Reading an antibody interface with an Rrf2 family repressor

The starting design is an antibody Fv that sits across helices and loops of its target, a nitric oxide-sensitive transcriptional repressor of the Rrf2 family from Gammaproteobacteria. All structures and outcomes here are computed, and none has been checked by experiment.

Target: MQLTRYTDYGLRTLIYLALLPQGRRASIDEISTTYDISRNNVNKIVHQLGKAGIIETKRGKGGGFYLKKKPEELNIGDLVVLLENTLQVVECKTPQCRILPACKLKGILGQATQAFLDSLKAYTLANLLEDEANNLIQILNIQSD

Starting design: VH: QVQLQESGPGLVKPSETLSLTCTVSGFSISNALMHWVRQAPGKGLEWLGVIYNARYLSYNTPFTSRLTISVDTSKNQFSLKLSSVTAADTAVYYCARSSDSALVHWGQGTLVTVSS VL: EIVLTQSPDFQSVTPKEKVTITCRASQSVHKNLHWYQQKPDQSPKLLIKHISELQSGIPSRFSGSGSGTDFTLTINSLEAEDAATYYCQQTDSSPWTFGQGTKLEIK

This is the structural model for those sequences.
């Protein structure tokens, strides 16, 4: 199973925000430049995270965004579910799929998907930062102003 | 070798401020989630709060108006101040470090008694 | 706030017996349930994290199980050194909370 690039970008954005000094806001340009992600993708991520109540945005001149929820409250499994549009391993809703009514395989793969999510639900955003904060700040060139 | 050691006055008068320091060796607190936990005599454990360097902190709800947790990374220390103490604040106070949200390293604890 | 209720509060046990301690959460804590041992006049010691992950240096007679809201710590052949108070803890949501404790004594 491989996570989408969108999910990866979303998690990286959250890591960046978690490393900001208290009171500091990030901009779309800042994230886009840091990770070499298109502005459109960053804007979609910021919108989705804002709608979910994970970040807070302030529009207009001097605006930006920052974490509204604390890193220890942000479960990795829940973030993956939020950022991934679908976690179905088998797509059996198309006319080409004839196995849906008796699909033992869908059940087995569903259990595997749930086990994957359950493993991630043991971890939070804060856990990703343990022991790496100074290195990440330097690599990401995070500025205090 | 990881070590955490609480220090501070063992006796505090009612209405005054309880002040404790945790001195850490074996890792840098600038990269760690550091916690305060207390235990009243004969009672269970109570989580007080967490600090992650100068980036964020969180307090247990009943303590938000009285509790201050701060960090001094140059000394590898972090501190607790609890204002307006009463006899109900008499407890053993522990500092701790979490890893994957579990409290993996604990100080030995220090008893603070609130008494006139 | 998530309340953790342990059972029993106290148990007097004979060496080599199997001991079971339960922890019930007021709502799902997913896998974010940990167990600590506290001997008299000592700080707590992490035994098990995330329901069932035994920590390095903890004897294999300790095990954890459960899911969601119902969790169990098992000591499969009690030894005298296991006389202590045991606490469960949830870290699924703030504030982090502990169970009230289960005290084990040796008969």
């Amino acid at each position: 199973m491989q996570l989408t690039r969108y999910t990866d970008y979303g998690l990286r954005t959250l890591i960046y925000l978690a490393l900001l000094p208290q009171g500091r806001r990030a901009s779309i340009d800042e994230i886009s430049t840091t990770y070499d992600i298109s502005r459109n993708n960053v804007n979609k991520i910021v919108h989705q995270l804002g709608k979910a109540g994970i970040i807070e945005t302030k529009r207009g001149k001097g605006g930006g965004f920052y974490l509204k929820k604390k890193p220890e409250e942000l479960n990795i499994g829940d973030l993956v579910v939020l950022l991934e549009n679908t976690l179905q391993v088998v797509e059996c809703k198309t006319p080409q799929c004839r196995i849906l009514p008796a699909c033992k395989l869908k059940g087995i793969l569903g259990q595997a998907t749930q086990a994957f999510l359950d493993s991630l639900k043991a971890y939070t955003l804060a856990n990703l930062l343990e022991d790496e904060a100074n290195n990440l700040i330097q690599i990401l060139n995070i500025q205090s102003d | 070798q990881v070590q955490l050691q609480e220090s501070g006055p063992g006796l505090v008068k009612p209405s005054e401020t309880l002040s404790l320091t945790c001195t850490v060796s074996g890792f840098s607190i600038s990269n760690a989630l550091m916690h305060w936990v207390r235990q009243a005599p004969g009672k269970g454990l109570e989580w007080l709060g967490v600090i992650y360097n100068a980036r964020y902190l969180s307090y247990n709800t009943p303590f938000t108006s009285r509790l201050t947790i701060s960090v001094d990374t140059s000394k590898n220390q972090f501190s607790l101040k609890l204002s307006s103490v009463t006899a109900a604040d008499t407890a053993v106070y522990y500092c701790a470090r979490s890893s994957d949200s579990a409290l993996v390293h604990w100080g030995q604890g220090t008893l603070v008694t609130v008494s006139s | 706030e998530i309340v953790l209720t342990q059972s029993p509060d106290f148990q007097s046990v004979t060496p080599k017996e199997k001991v079971t301690i339960t922890c019930r959460a007021s709502q799902s804590v997913h896998k974010n349930l940990h167990w600590y041992q506290q001997k008299p006049d000592q700080s707590p010691k992490l035994l098990i994290k995330h329901i069932s992950e035994l920590q390095s240096g903890i004897p294999s007679r300790f095990s954890g199980s459960g899911s969601g809201t119902d969790f169990t710590l098992t000591i499969n052949s009690l030894e005298a050194e296991d006389a202590a108070t045991y606490y469960c803890q949830q870290t699924d949501s703030s504030p982090w909370t502990f169970g009230q404790g289960t005290k084990l004594e040796i008969k």

HC and LC mark the binder's heavy and light chains, each numbered sequentially. HC Ser30 and Asn31 hydrogen-bond to target Asn134, and HC Arg97 forms a salt bridge with target Asp131. The second HC binding loop reaches target Leu19, Lys70, Pro71 and Leu129, while the LC meets the backbone of target Lys121 and Ala122. This design is the first reference, the running best on which each mutant is built and against which it is judged.

What happens with HC Arg97→His and Ser101→His? The arginine pairs with target Asp131, and the serine grazes target Thr124, Asn127 and Glu130. The mutant underperforms in silico and cannot be placed reliably on the target. Histidine, shorter and mostly neutral, is probably a poor substitute in a salt bridge, though either edit could be responsible.

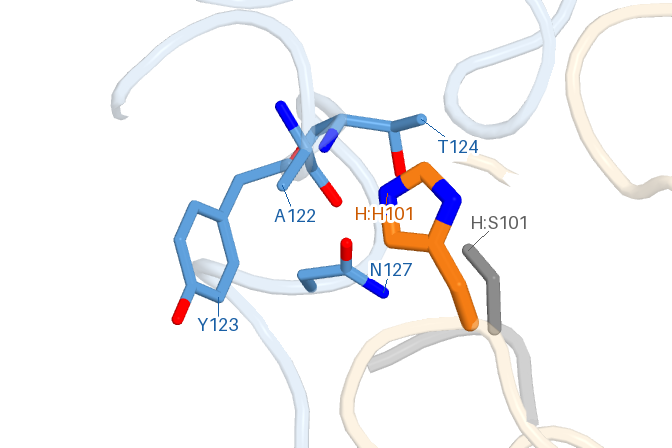
HC Ser101→His is laid onto the reference pose near target Thr124 and Asn127, with the old side chain gray, the new one orange and the target blue. Only one of the repeated predictions is pictured each time, with dashes for its possible hydrogen bonds; the text counts only contacts that most of the models share.

How about HC Arg55→Tyr with Asp100→Leu? Arg55 hydrogen-bonds to the backbone of target Leu19. Asp100 rests against target Tyr123 and bonds through its backbone to target Glu130, despite their like charges. This is a poorer predicted binder, with an uncertain pose. Any relief of repulsion is apparently outweighed.

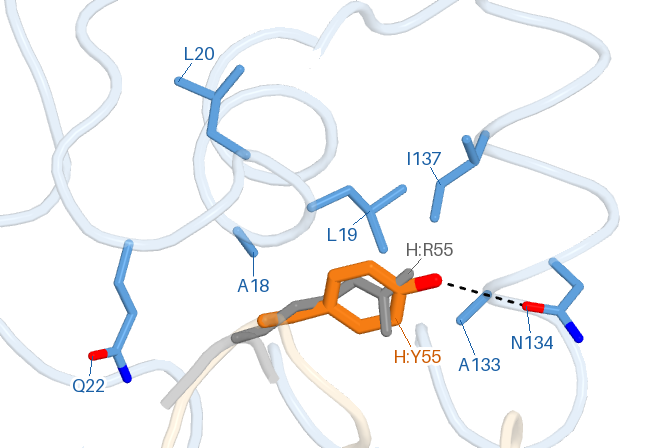
HC Arg55→Tyr is shown near target Leu19, Leu20 and Gln22.

What follows from HC Tyr52→Phe and Ser99→Lys? The tyrosine touches target Leu129 and bonds to its backbone, while the serine only brushes target Glu130. The mutant outperforms by a wide margin in silico and becomes the reference. Phe52 lies against target Leu129 and Ala133, and Lys99 adds a second salt bridge to target Asp131. A nonpolar ring on nonpolar residues and a positive charge beside an acid both plausibly help.

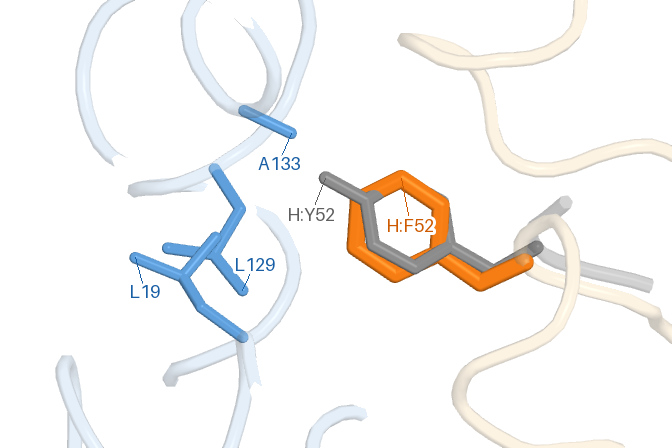
HC Tyr52→Phe is shown with target Leu19, Leu129 and Ala133.

What if HC Asn31→Asp accompanies Phe52→Tyr? Asn31 bonds to the backbone of target Asp131, Ala133 and Asn134, next to the patch that Phe52 covers. Predicted binding is far poorer. Asp31 loses the bond to Ala133, and Tyr52 keeps the packing without regaining its bond to Leu129. An acid beside target Asp131 and a hydroxyl on a nonpolar patch may each carry a cost.

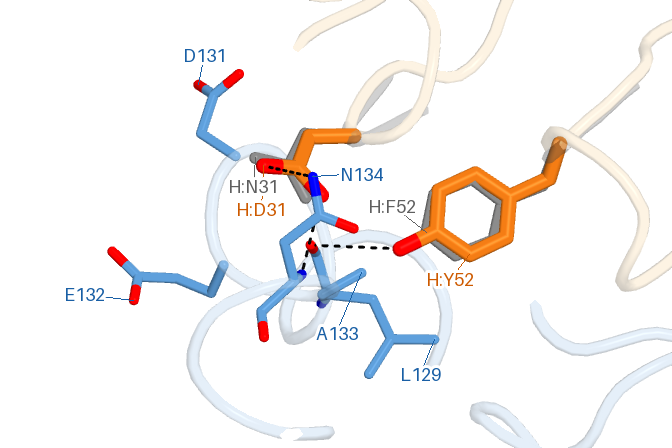
HC Asn31→Asp and Phe52→Tyr appear with target Leu129, Asp131, Ala133 and Asn134.

How do HC Ser30→Thr and Ser101→Gly fare? In the reference, these serines hydrogen-bond to target Asn134 and Asn127, respectively. The pair underperforms in silico. Thr30 keeps its bond, but glycine has no side chain to offer Asn127, a likely source of the loss. HC Tyr56 also slips off target Lys70.

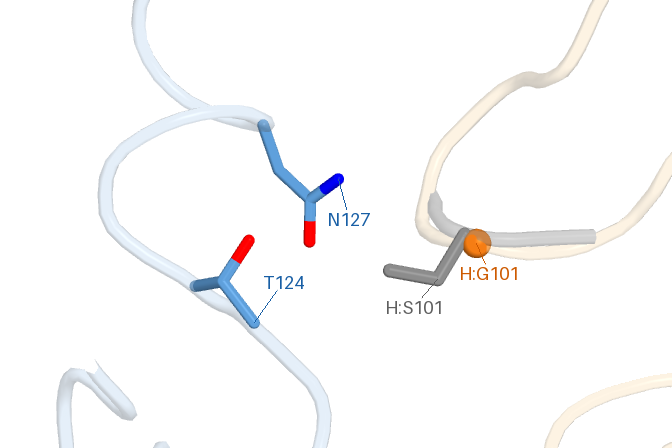
HC Ser101→Gly is shown beside target Thr124 and Asn127.

What do larger side chains do in HC Leu33→Phe and LC His30→Trp? The leucine lightly touches target Ala126 and Glu130, and the histidine leans on target Lys121. The result is a poorer predicted binder. Phe33 presses against target Ala126, Leu129 and Glu130, and Trp30 stays on Lys121, so the contacts do not explain the decline.

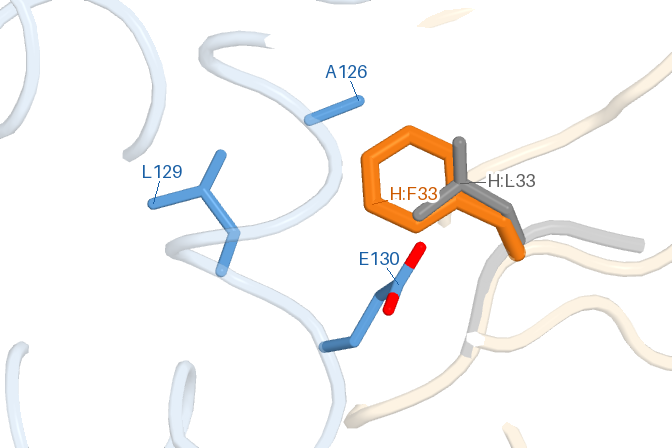
HC Leu33→Phe appears with target Ala126, Leu129 and Glu130.

Where do HC Leu57→Ile and Ser58→Tyr lead? The backbone of Leu57 bonds to target Lys70, while Ser58 touches that lysine and bonds to target Glu72. This mutant outperforms in silico, and both edits carry forward. Ile57 keeps the backbone bond, and Tyr58 makes only glancing contact. The benefit may be indirect: HC Arg55 and Tyr56 gain bonds to the backbone of target Leu20 and Ala18, although the loop gives up contacts with target Leu19, Gln22 and Ala133.

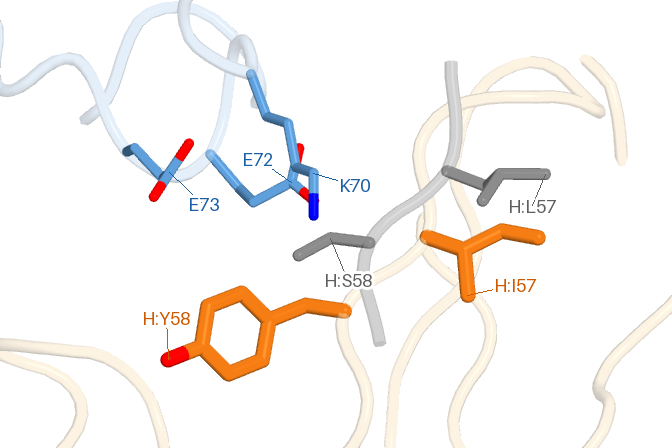
HC Leu57→Ile and Ser58→Tyr are shown with target Lys70, Glu72 and Glu73.

What about HC Ile57→Phe with Asp100→His, at residues whose backbones bond to target Lys70 and Glu130? The mutant underperforms the reference in silico. Both bonds survive, His100 still touches target Tyr123, and the like-charge pairing disappears. LC His50 loses contact with Tyr123, which may matter, but the cause is unclear.

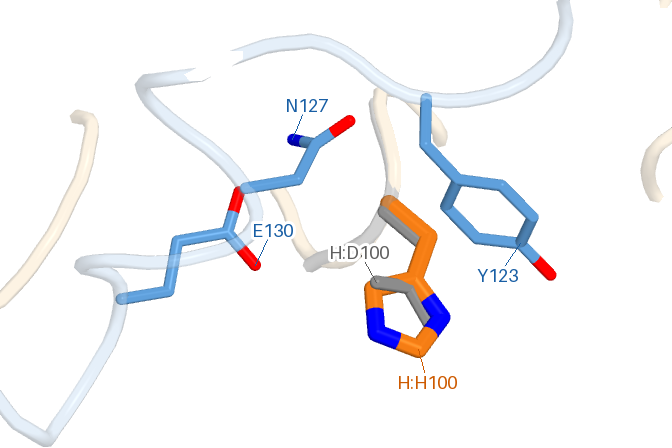
HC Asp100→His is drawn with target Tyr123, Asn127 and Glu130.

How does the interface take HC Val50→Asn and Tyr56→His? The valine skims target Glu72. The tyrosine lies against target Ala18, Lys70 and Pro71 and bonds to the Ala18 backbone. Predicted binding is poorer. His56 keeps the bond but packs only against Pro71, while Asn50 stays peripheral, and HC Leu33 and Arg55 also lose contacts. The smaller ring may support this surface less well.

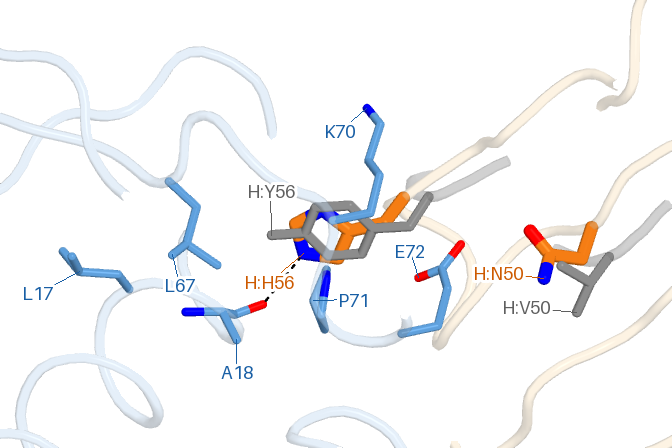
HC Val50→Asn and Tyr56→His appear with target Ala18, Lys70, Pro71 and Glu72.

What comes of HC Leu33→Ile and Asp100→Phe? Leu33 now rests on target Ala126 and Glu130, and Asp100 still meets target Tyr123 and Glu130. The mutant is a far poorer predicted binder, with no dependable pose to inspect. Altered branching and a bulky ring might crowd the region around Glu130.

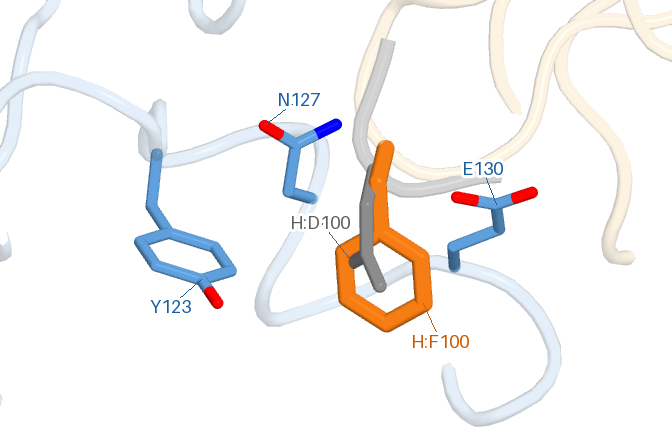
HC Asp100→Phe is shown near target Tyr123, Asn127 and Glu130.

And HC Asn53→Leu with Ser101→Asn? Asn53 hardly reaches target Ala18, and Ser101 bonds to target Asn127. This is a better predicted binder and becomes the reference. Asn101 holds Asn127 and adds a bond to the backbone of target Ala122, while Leu53 touches the target only faintly. An amide bridging two partners is a plausible reason, although the leucine may contribute.

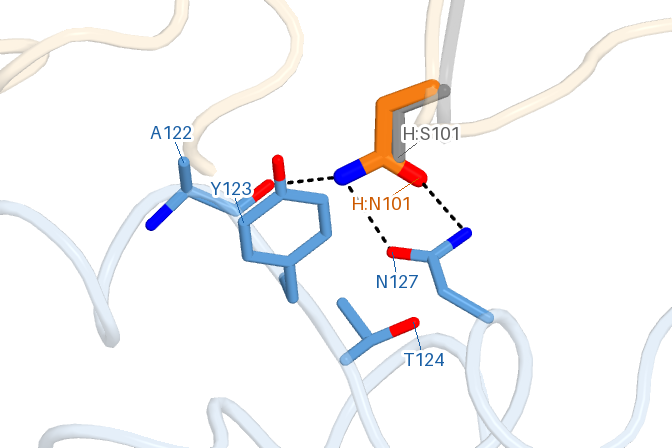
HC Ser101→Asn appears with target Ala122, Tyr123, Thr124 and Asn127.

What is the effect of HC Leu33→Tyr and Ser98→Tyr? The leucine sits on target Ala126, and the serine grazes target Glu130. The mutant underperforms heavily in silico, and its placement is unresolved. Two large rings may need more room than this region offers.

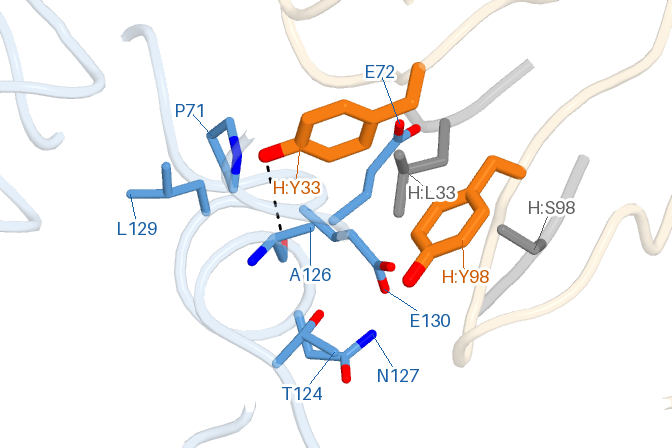
HC Leu33→Tyr and Ser98→Tyr are drawn near target Glu72, Ala126 and Glu130.

How do HC Leu33→Glu and LC Ser52→Asn compare? Leu33 touches target Ala126, whereas the serine has no lasting target contact. Together they give a poorer predicted binder. Glu33 leaves Ala126 and lies against target Glu130, and LC Asn52 remains unengaged, so repulsion between the acids is the likelier cause.

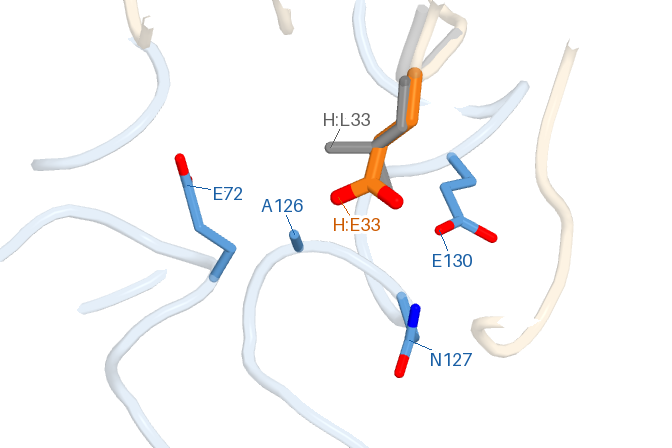
HC Leu33→Glu is shown with target Glu72, Ala126 and Glu130.

What of HC Leu33→His with Arg55→Phe? Leu33 rests on target Ala126, while Arg55 bonds to the backbone of target Leu20 and Pro21 and touches Gln22. The mutant underperforms in silico. His33 gains hydrogen bonds to target Glu72 and Glu130, but Phe55 cannot make the arginine's bonds, and HC Asn31 loses one to target Asn134. Those losses may outweigh the gains.

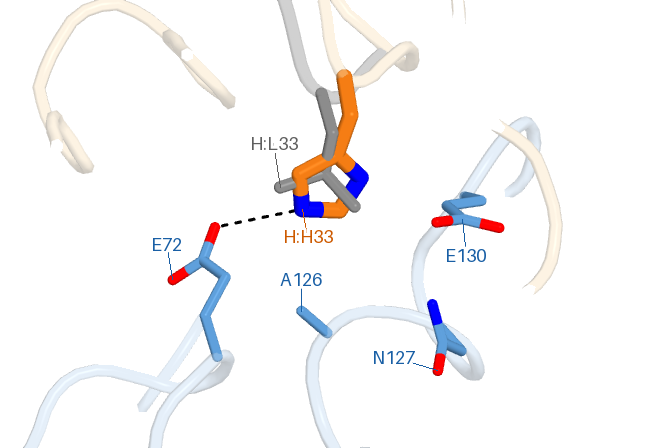
HC Leu33→His appears with target Glu72, Ala126 and Glu130.

What do HC Asn31→Ser and Ile57→Val bring? Asn31 contacts target Asp131, Ala133 and Asn134, while Ile57 now only skims target Lys70 and Glu72. The mutant roughly matches the reference in silico and is not carried forward. Ser31 keeps the backbone bond to Asp131 but releases Asn134, and the Val57 backbone bonds to Lys70. The changes may offset each other, or both may matter little.

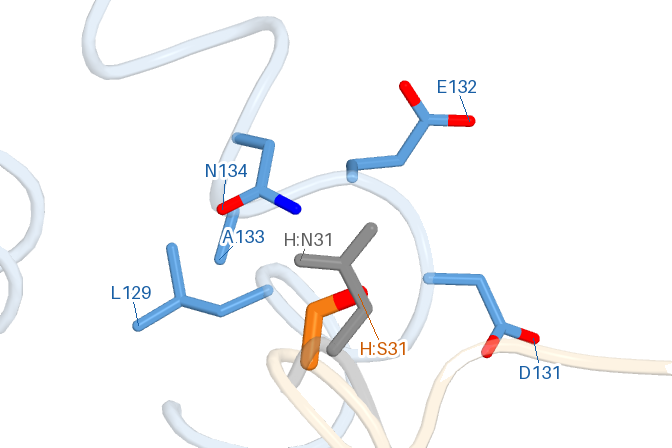
HC Asn31→Ser is shown with target Asp131, Ala133 and Asn134.

The best design of the series carries HC Tyr52→Phe, Asn53→Leu, Leu57→Ile, Ser58→Tyr, Ser99→Lys and Ser101→Asn. It is a far better predicted binder than the start, with a confidently modelled interface.

Its sequence: VH: QVQLQESGPGLVKPSETLSLTCTVSGFSISNALMHWVRQAPGKGLEWLGVIFLARYIYYNTPFTSRLTISVDTSKNQFSLKLSSVTAADTAVYYCARSKDNALVHWGQGTLVTVSS VL: EIVLTQSPDFQSVTPKEKVTITCRASQSVHKNLHWYQQKPDQSPKLLIKHISELQSGIPSRFSGSGSGTDFTLTINSLEAEDAATYYCQQTDSSPWTFGQGTKLEIK

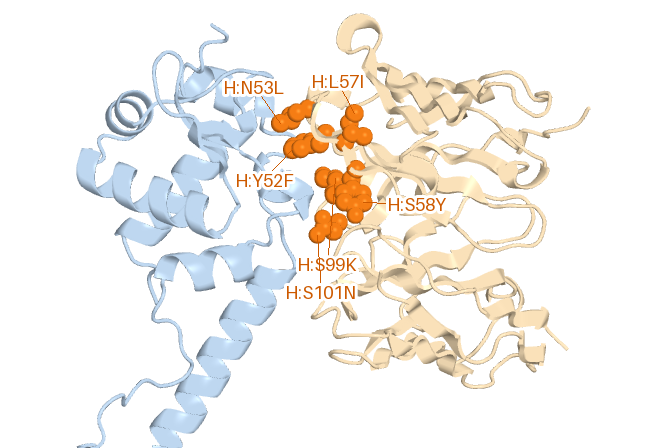
The whole complex shows the target in pale blue, the binder in pale orange and the side chains that differ from the start as orange spheres.

So what does this target want? Because the edits come in pairs, preferences at single positions remain inferences. The predictions favor positive side chains at HC 97 and 99 around target Asp131, with a neutral polar residue at HC 31. They favor phenylalanine at HC 52 against target Leu129, arginine and tyrosine at HC 55 and 56 along the target backbone from Ala18 to Pro21, and an amide at HC 101 between target Ala122 and Asn127. LC His30, Asn32 and His50 cover target Lys121 to Tyr123.

The predictions also favor keeping HC Leu33 and Asp100, since every mutant replacing either underperforms, even when it adds contacts or removes a like charge. They disfavor mutants with acids at HC 31 or 33, beside target Asp131 and Glu130, and those with rings at HC 33, 55, 98 or 100.